A binder for this site on the DUF309 domain-containing protein from a Calditrichota bacterium has to satisfy two kinds of chemistry at once. The target's helices mix acidic and basic side chains with hydrophobic ones, and a neighbouring loop offers both aromatic rings and backbone groups. Covering the nonpolar surface also strips water from nearby polar groups, which then need new partners at suitable distances and angles.

Target sequence: MGDRYRWSGFMDQREYWHRGLEHLRSGRFFDAHEEWEIPWRKMQGDRRSFWQAMIQWSVGAYHYQNGNLTGCRNLWTKALRRCEEILHRRGSASLSVVEQLREHLRDRLAEVERGENPLPAVLAFARNEVTGEWFDGLIGGL

The starting design is a minibinder of 94 residues: MSRRRRLSPAERRRVARELIEALLEYRRIHRASVAARGHPDLEDPRLGRLFARIDEGRGQLQVYRPEDEAFGMALSPSNEAAAQEVVRRLRALI

Folding the sequences together gives this model.
Amino acid sequence: MGDRYRWSGFMDQREYWHRGLEHLRSGRFFDAHEEWEIPWRKMQGDRRSFWQAMIQWSVGAYHYQNGNLTGCRNLWTKALRRCEEILHRRGSASLSVVEQLREHLRDRLAEVERGENPLPAVLAFARNEVTGEWFDGLIGGL
Amino acid sequence: MSRRRRLSPAERRRVARELIEALLEYRRIHRASVAARGHPDLEDPRLGRLFARIDEGRGQLQVYRPEDEAFGMALSPSNEAAAQEVVRRLRALI
């Protein structure tokens, strides 16, 4: 039975993760957030908070893609704050995925502040650093 | 394994009707936020309450198996086909 939702009829949490990640890697940031929203609503605690940061990361990229820099900045700032709050509560040494997203968000916000396009680095991070092992680390750490 | 009390026929009809109502309202509110703001207001307490009602009703009816993705997809507001299919299946219970 693995890590399953309480109720039958929903896909495995891991399947929603992979589908959202495929959208993200393809630059379909709105679609990615829709996939991730479903498992997020059934989560609690720090796992829920981190999953919300990932959703805000994707939606922020969506806003940038559509020329809404204010929306991008606001959502990424909220996502960054969530990562920082989790690390403060739990300590950074045991939560490498949270630290990785925090650092990524800091760098992307700095790029936006400088008037630089953050999306190539978002895509590179999604393709090269956010893996299935990342999801496993999330489950094991949170 | 999930262990659900069997519903009477009248209880099944009521739960199915309420589930349709909750699903359609969830989608309406979510889509209205997207239309107004470009993204949903994830922390809108109405969405959280409606999702909980939807999830509870789905579990009580036991009409969707884990391999049946239509219900999960129906909660994605952009997926009209999934929503129409789920509503159709639930209406057949009424």
């Amino acid at each position: 039975m693995g890590d399953r939702y309480r109720w039958s009829g929903f896909m495995d949490q891991r399947e929603y993760w992979h589908r959202g990640l495929e959208h993200l890697r393809s630059g379909r940031f709105f679609d990615a957030h829709e996939e991730w929203e479903i498992p997020w609503r059934k989560m609690q605690g720090d796992r829920r908070s981190f999953w919300q940061a990932m959703i805000q990361w994707s939606v922020g990229a969506y806003h940038y893609q559509n020329g809404n820099l204010t929306g991008c900045r606001n959502l990424w700032t909220k996502a960054l704050r969530r990562c920082e709050e989790i690390l403060h509560r739990r300590g950074s040494a045991s939560l490498s995925v949270v630290e990785q997203l925090r650092e990524h968000l800091r760098d992307r916000l700095a790029e936006v502040e400088r008037g630089e396009n953050p999306l190539p680095a978002v895509l590179a991070f999604a393709r090269n650093e956010v893996t299935g092992e990342w999801f496993d680390g999330l489950i094991g750490g949170l | 394994m999930s262990r659900r009390r069997r519903l009477s026929p009248a209880e099944r009809r009521r739960v199915a009707r309420e589930l349709i109502e909750a699903l359609l309202e969830y989608r309406r509110i979510h889509r209205a936020s997207v239309a107004a703001r470009g993204h949903p207001d994830l922390e809108d307490p109405r969405l959280g309450r409606l999702f909980a009602r939807i999830d509870e009703g789905r579990g009580q009816l036991q009409v969707y198996r884990p391999e049946d993705e239509a219900f999960g997809m129906a909660l994605s507001p952009s997926n009209e086909a999934a929503a129409q299919e789920v509503v159709r299946r639930l209406r057949a219970l009424i």

Every verdict on binding here, like every structure, comes from computation rather than measurement. Each mutant is made from, and compared with, the best design so far, called the parent. All edits are in the binder.

## Mutant 1: Ile54Val

Ile54Val ranks higher than the starting design and becomes the parent. Position 54 lies in helix 2, and neither isoleucine nor the smaller valine makes a lasting contact with the target. Elsewhere, binder Phe51 gains contact with target Ile38, and the backbone of binder Ser78 forms a hydrogen bond to target Glu34. Removing one carbon may let the surrounding structure settle better, so the benefit appears indirect.

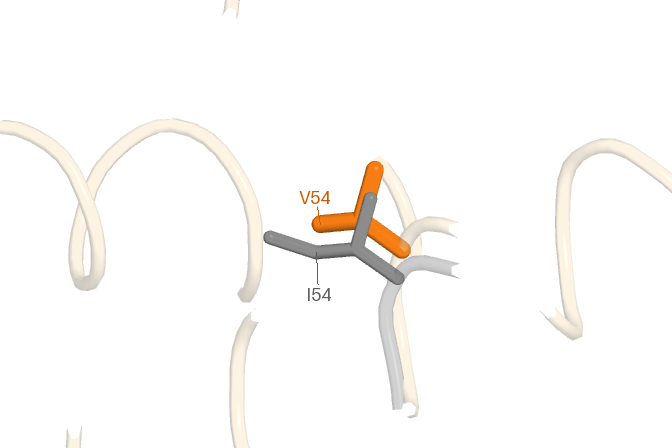
Ile54Val is shown with the old side chain in gray and the new one in orange; target residues, blue in close-ups, are too distant to appear here. Throughout, dashed lines are the polar contacts of just the one model drawn; the discussion ignores those that don't recur across predictions.

## Mutant 2: Gln62Ala

With Gln62Ala, predicted affinity is essentially unchanged, and the parent stays. The glutamine, in the loop after helix 2, has no consistent partner on the target. Alanine rests against target Trp7, but the binder also shifts, and its Glu69 comes near the like-charged target Glu15. A small nonpolar gain and some repulsion may be cancelling out.

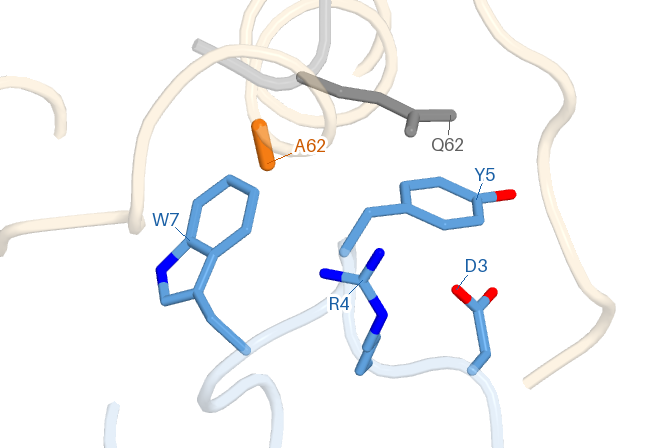
Gln62Ala is shown beside target Asp3, Arg4, Tyr5 and Trp7.

## Mutant 3: Asp55Ala

Asp55Ala ranks far lower and is dropped. In the parent, this helix 2 aspartate forms a salt bridge with target Lys42, which a methyl group cannot do. The mutant cannot be placed reliably on the target, so its contacts are unknown. The aspartate's charge, its shape, or both probably help to locate the helix.

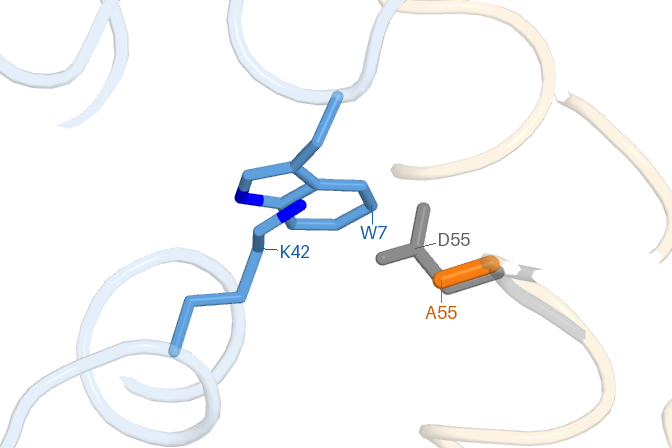
Asp55Ala is laid onto the parent's pose, with target Trp7 and Lys42 drawn.

## Mutant 4: His30Tyr

Predicted affinity falls sharply with His30Tyr, so histidine stays. From helix 1, binder His30 makes a hydrogen bond to target Glu37; with tyrosine, no dependable bound arrangement emerges. Tyrosine can also donate a hydrogen bond, but its hydroxyl sits farther out on a larger ring, which may overshoot the carboxylate or crowd the interface.

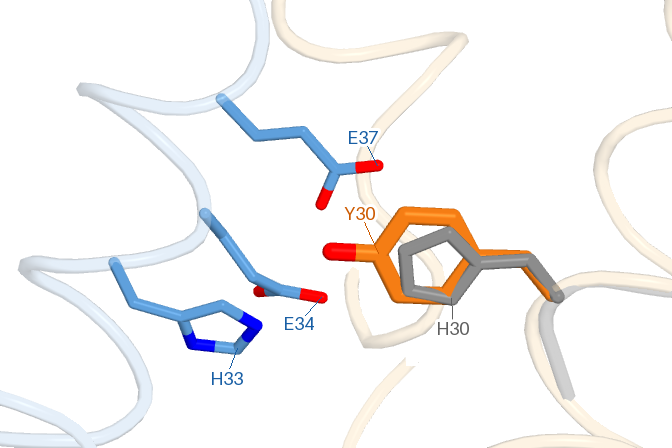
His30Tyr is overlaid on the parent's pose near target His33, Glu34 and Glu37.

## Mutant 5: Asp68Ser

Asp68Ser ranks far higher and is carried forward. The aspartate, in helix 3, only grazes target Tyr5 and Phe10, whereas serine sits against Phe10 in a shifted pose. Binder Arg65 gains a salt bridge with target Glu15, although binder Glu69 also approaches that acid and loses its salt bridge with target Arg19. Binder Leu75 leaves target Ile38, and the backbone hydrogen bond from binder Ser78 to target Glu34 disappears.

The gain is large despite these losses. A plausible reason is that a carboxylate is costly to dehydrate beside a phenyl ring, while a small neutral side chain lets the helix approach the target's loop.

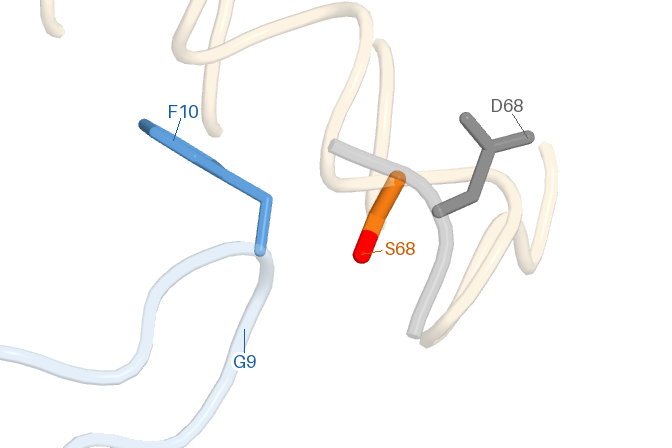
Asp68Ser is shown with target Gly9 and Phe10, the old binder laid onto the new pose.

## Mutant 6: Gly48Asn

Gly48Asn lowers predicted affinity and is not kept. Glycine at this helix 2 position just brushes target Arg41, and asparagine reaches it with a hydrogen bond. However, the binder moves: its Phe51, Asp55 and Arg65 lose their interactions with target Ile38, Phe10 and Glu15, respectively. The new hydrogen bond seems to be worth less than the packing and salt bridge given up.

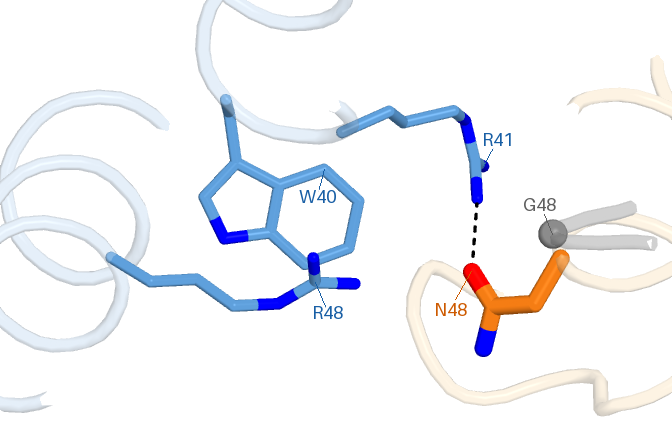
Gly48Asn appears with target Trp40, Arg41 and Arg48.

## Mutant 7: Leu19Ile and Phe71Met

Together, Leu19Ile and Phe71Met rank higher, and both pass into the parent. Position 19, in helix 1, has no regular contact with the target before or after. In helix 3, binder Phe71 only skims target Phe10, while methionine lies against it. Binder Val54 now meets that ring too, and binder Ser78 regains its backbone hydrogen bond to target Glu34. Flexible methionine may fit around the ring better than rigid phenylalanine, but neither edit is tested alone, so the credit cannot be assigned.

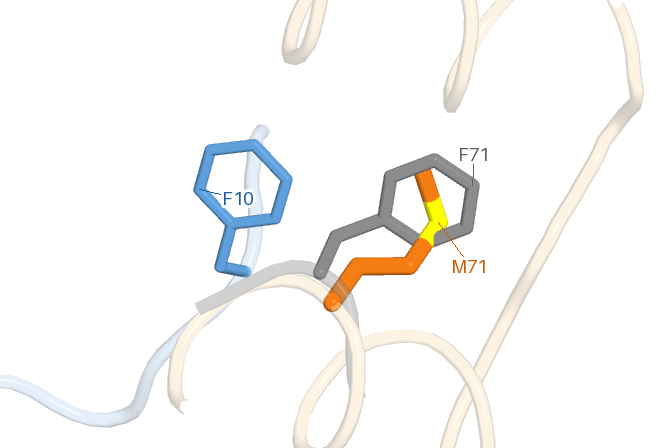
Phe71Met is shown next to target Phe10.

## Mutant 8: Ser33Gln

Predicted affinity rises with Ser33Gln, which is retained. Neither side chain at this helix 1 position engages the target consistently, though binder Leu42 gains contact with target Gln52. Glutamine generally favors a helix more than serine does and might steady this segment, but the contacts offer no direct explanation.

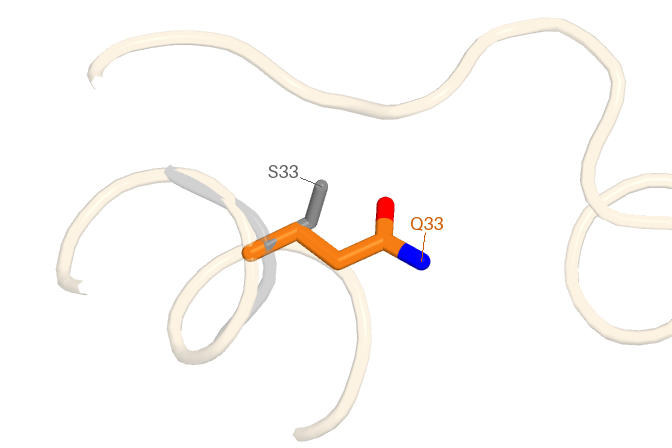
Ser33Gln is shown with no target residue near enough to draw.

## Mutant 9: Asp55Ala

Made in the current parent, Asp55Ala again ranks far lower and is discarded. The helix 2 aspartate now lies against target Phe10 as well as pairing with target Lys42, and with alanine the binder's placement is once more uncertain. The edits accumulated in between evidently do not compensate for removing it.

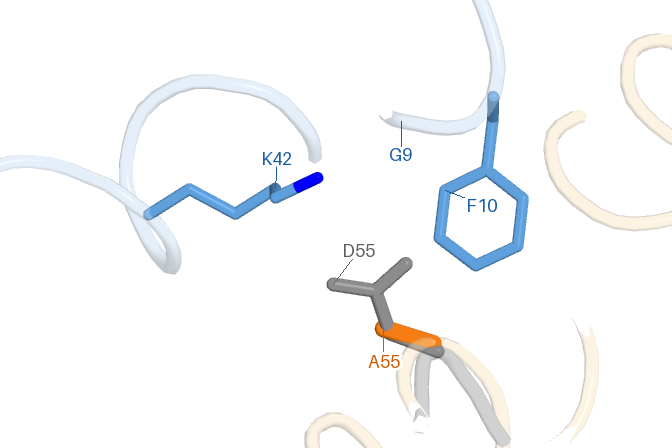
Asp55Ala is superimposed on the parent's pose beside target Gly9, Phe10 and Lys42.

## Mutant 10: Asp55Glu

Asp55Glu brings a large fall in predicted affinity, and aspartate remains. Glutamate keeps both the salt bridge with target Lys42 and the contact with target Phe10, and adds packing against the lysine. Binder Arg58, Val63 and Met71 even gain contacts with target Trp7. These contacts do not explain the fall, although the extra methylene might force a strained geometry. Taken with the alanine mutants, the result suggests that position 55 needs the short reach of aspartate as well as its charge.

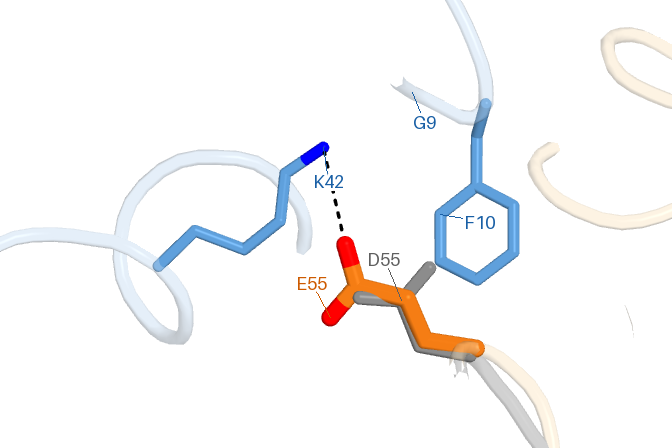
Asp55Glu is drawn with target Gly9, Phe10 and Lys42.

## Mutant 11: Ser76Gln

The Ser76Gln mutant ranks higher and takes over as parent. Serine, in the loop after helix 3, touches target Glu34. Glutamine preserves that contact, reaches target Ile38 and forms a hydrogen bond with target Glu35. It probably suits this mixed patch because its methylenes can cover nonpolar surface while its neutral amide donates to a carboxylate.

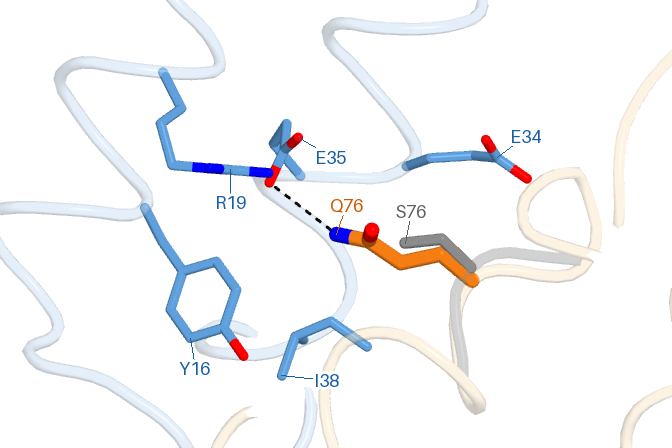
Ser76Gln is shown among target Tyr16, Arg19, Glu34, Glu35 and Ile38.

## Mutant 12: Gln62Ala

This time Gln62Ala ranks lower, so glutamine is kept. In the present parent, this loop residue makes a backbone hydrogen bond to target Arg6, while alanine holds no stable contact. Binder Arg58 also loses touch with target Gly9, although binder Gly72 gains a hydrogen bond with that glycine, backbone to backbone.

Alanine has the same backbone groups as glutamine, so the effect may run through the shape of the loop. The same edit is neutral in mutant 2, where the glutamine has no contact to lose: an edit's value can depend on its parent.

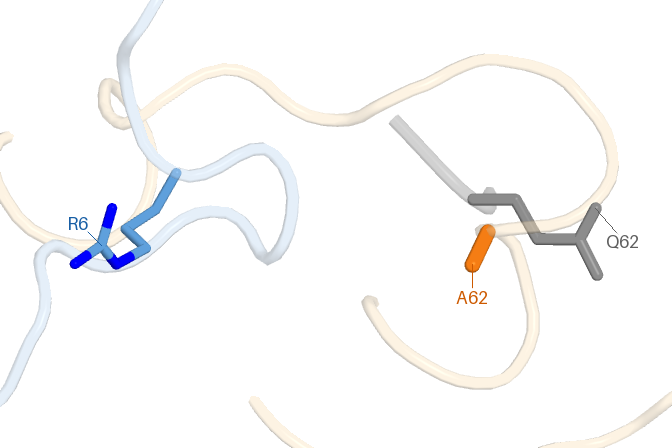
Gln62Ala is shown alongside target Arg6.

## Mutant 13: Phe51Glu

Predicted affinity drops steeply for Phe51Glu, which is set aside. From helix 2, the phenylalanine nestles among target Phe10, Ile38, Arg41 and Lys42; the glutamate version yields no trustworthy complex. The basic neighbours might seem to invite an acid, but arginine and lysine also have long hydrocarbon stems. With Phe10 and Ile38, these likely form a nonpolar seat better filled by a ring.

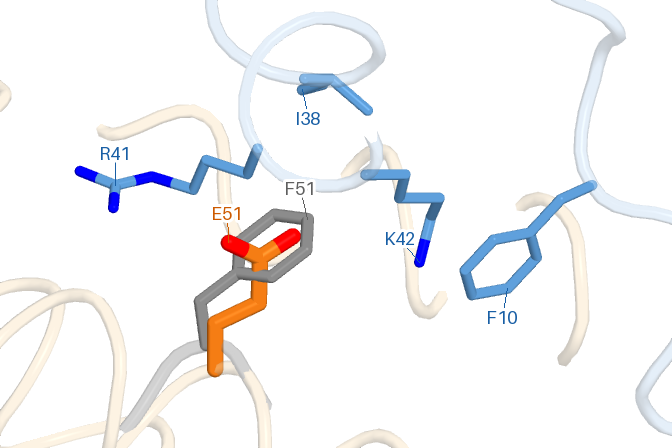
Phe51Glu is placed on the parent's pose among target Phe10, Ile38, Arg41 and Lys42.

## Mutant 14: Arg65Leu

Arg65Leu ranks far below the parent and goes no further. Both side chains at this helix 3 position lie against target Trp7. The pose changes, and binder Arg58 moves away from the like-charged target Lys42, which by itself should help. The contacts therefore leave the loss unexplained. One possibility is that arginine's flat, cationic group suits the indole ring better than branched leucine does.

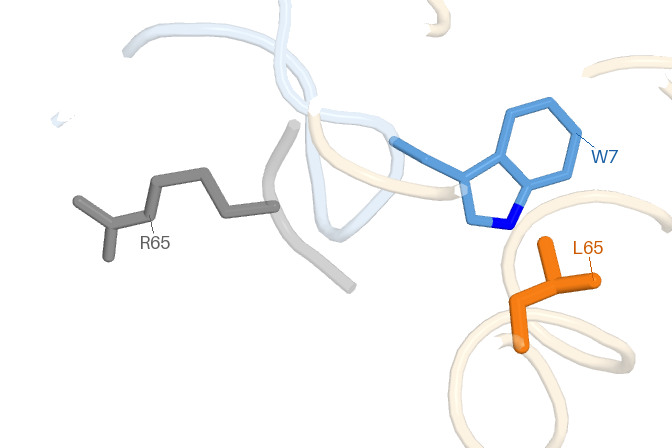
Arg65Leu is shown with target Trp7, the old binder superimposed on the new pose.

## Mutant 15: Pro77His

With Pro77His, predicted affinity falls a long way, and the parent is unchanged. The proline makes only glancing contact with target Glu34, yet the histidine mutant has no convincing placement. Proline restricts the backbone and may hold this loop so that binder Gln76 and Ser78 face their acidic partners. Crowding by the larger histidine is another possibility.

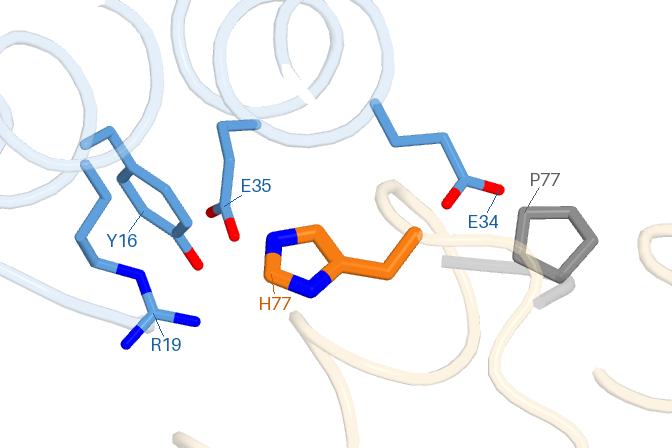
Pro77His is laid over the parent's pose near target Tyr16, Arg19, Glu34 and Glu35.

## Mutant 16: Glu43Met

Glu43Met ranks much lower and is rejected. In the loop between helices 1 and 2, the glutamate makes a hydrogen bond to target Gln52 and a salt bridge with target Arg82. With methionine, the binding mode is unresolved. Methionine has a similar reach but no charge and little capacity for hydrogen bonding, which suggests that the carboxylate anchors this loop.

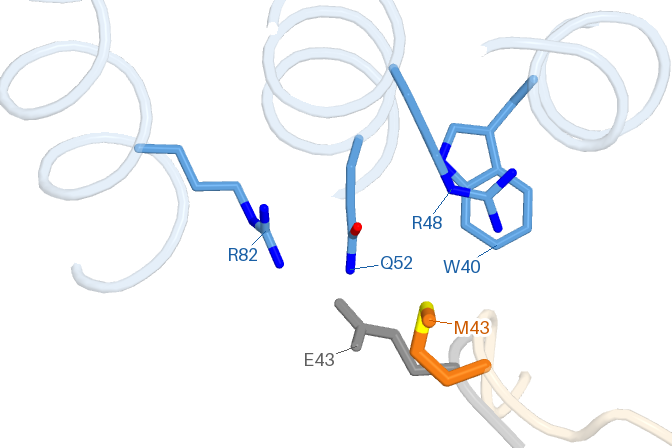
Glu43Met is drawn with target Trp40, Arg48, Gln52 and Arg82.

## What the predictions favor

The best design overall is mutant 11, which ranks far higher than the start and has a confidently predicted interface. It carries Leu19Ile, Ser33Gln, Ile54Val, Asp68Ser, Phe71Met and Ser76Gln.

Its sequence is: MSRRRRLSPAERRRVAREIIEALLEYRRIHRAQVAARGHPDLEDPRLGRLFARVDEGRGQLQVYRPESEAMGMALQPSNEAAAQEVVRRLRALI

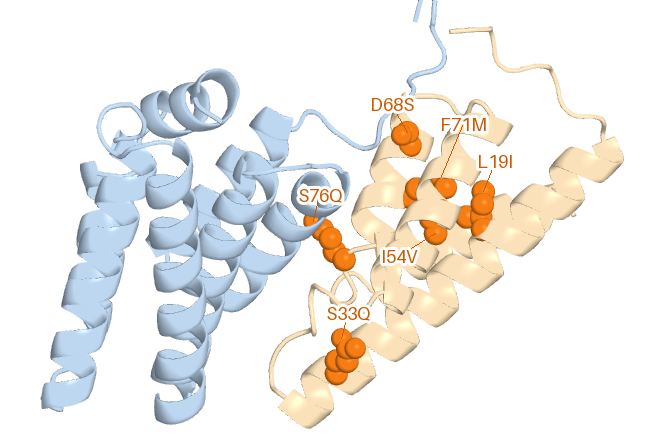
The whole final complex shows the target in pale blue and the binder in pale orange, with side chains that differ from the start as orange spheres.

The predictions favor a close, mostly nonpolar fit around target Phe10. Binder Phe51, Val54, Met71 and Leu75 gather on that ring, while small, neutral Ser68 forms a hydrogen bond to the backbone of neighbouring target Gly9. Along the same target loop, Trp7 prefers arginine to leucine at binder position 65, and Arg6 meets the backbone of binder Gln62.

On the target's helices, they favor polar partners of particular lengths: binder Asp55 for target Lys42, binder His30 for target Glu37, and binder Glu43 for target Gln52 and Arg82. Binder Gln76 and Ser78, on either side of Pro77, supply neutral donors to target Glu35 and Glu34. Binder Tyr26, Val34, His39, Pro40, Leu42 and Tyr64 also sit in the modelled interface, but no mutant tests them.

The predictions argue against acids at binder positions 51 and 68, shortening or lengthening Asp55, swapping Glu43 or Arg65 for a hydrophobic residue, and bulkier replacements for His30, Gly48 or Pro77. They favor adding contacts where the binder can keep its fit around target Phe10 and the geometry of its polar anchors.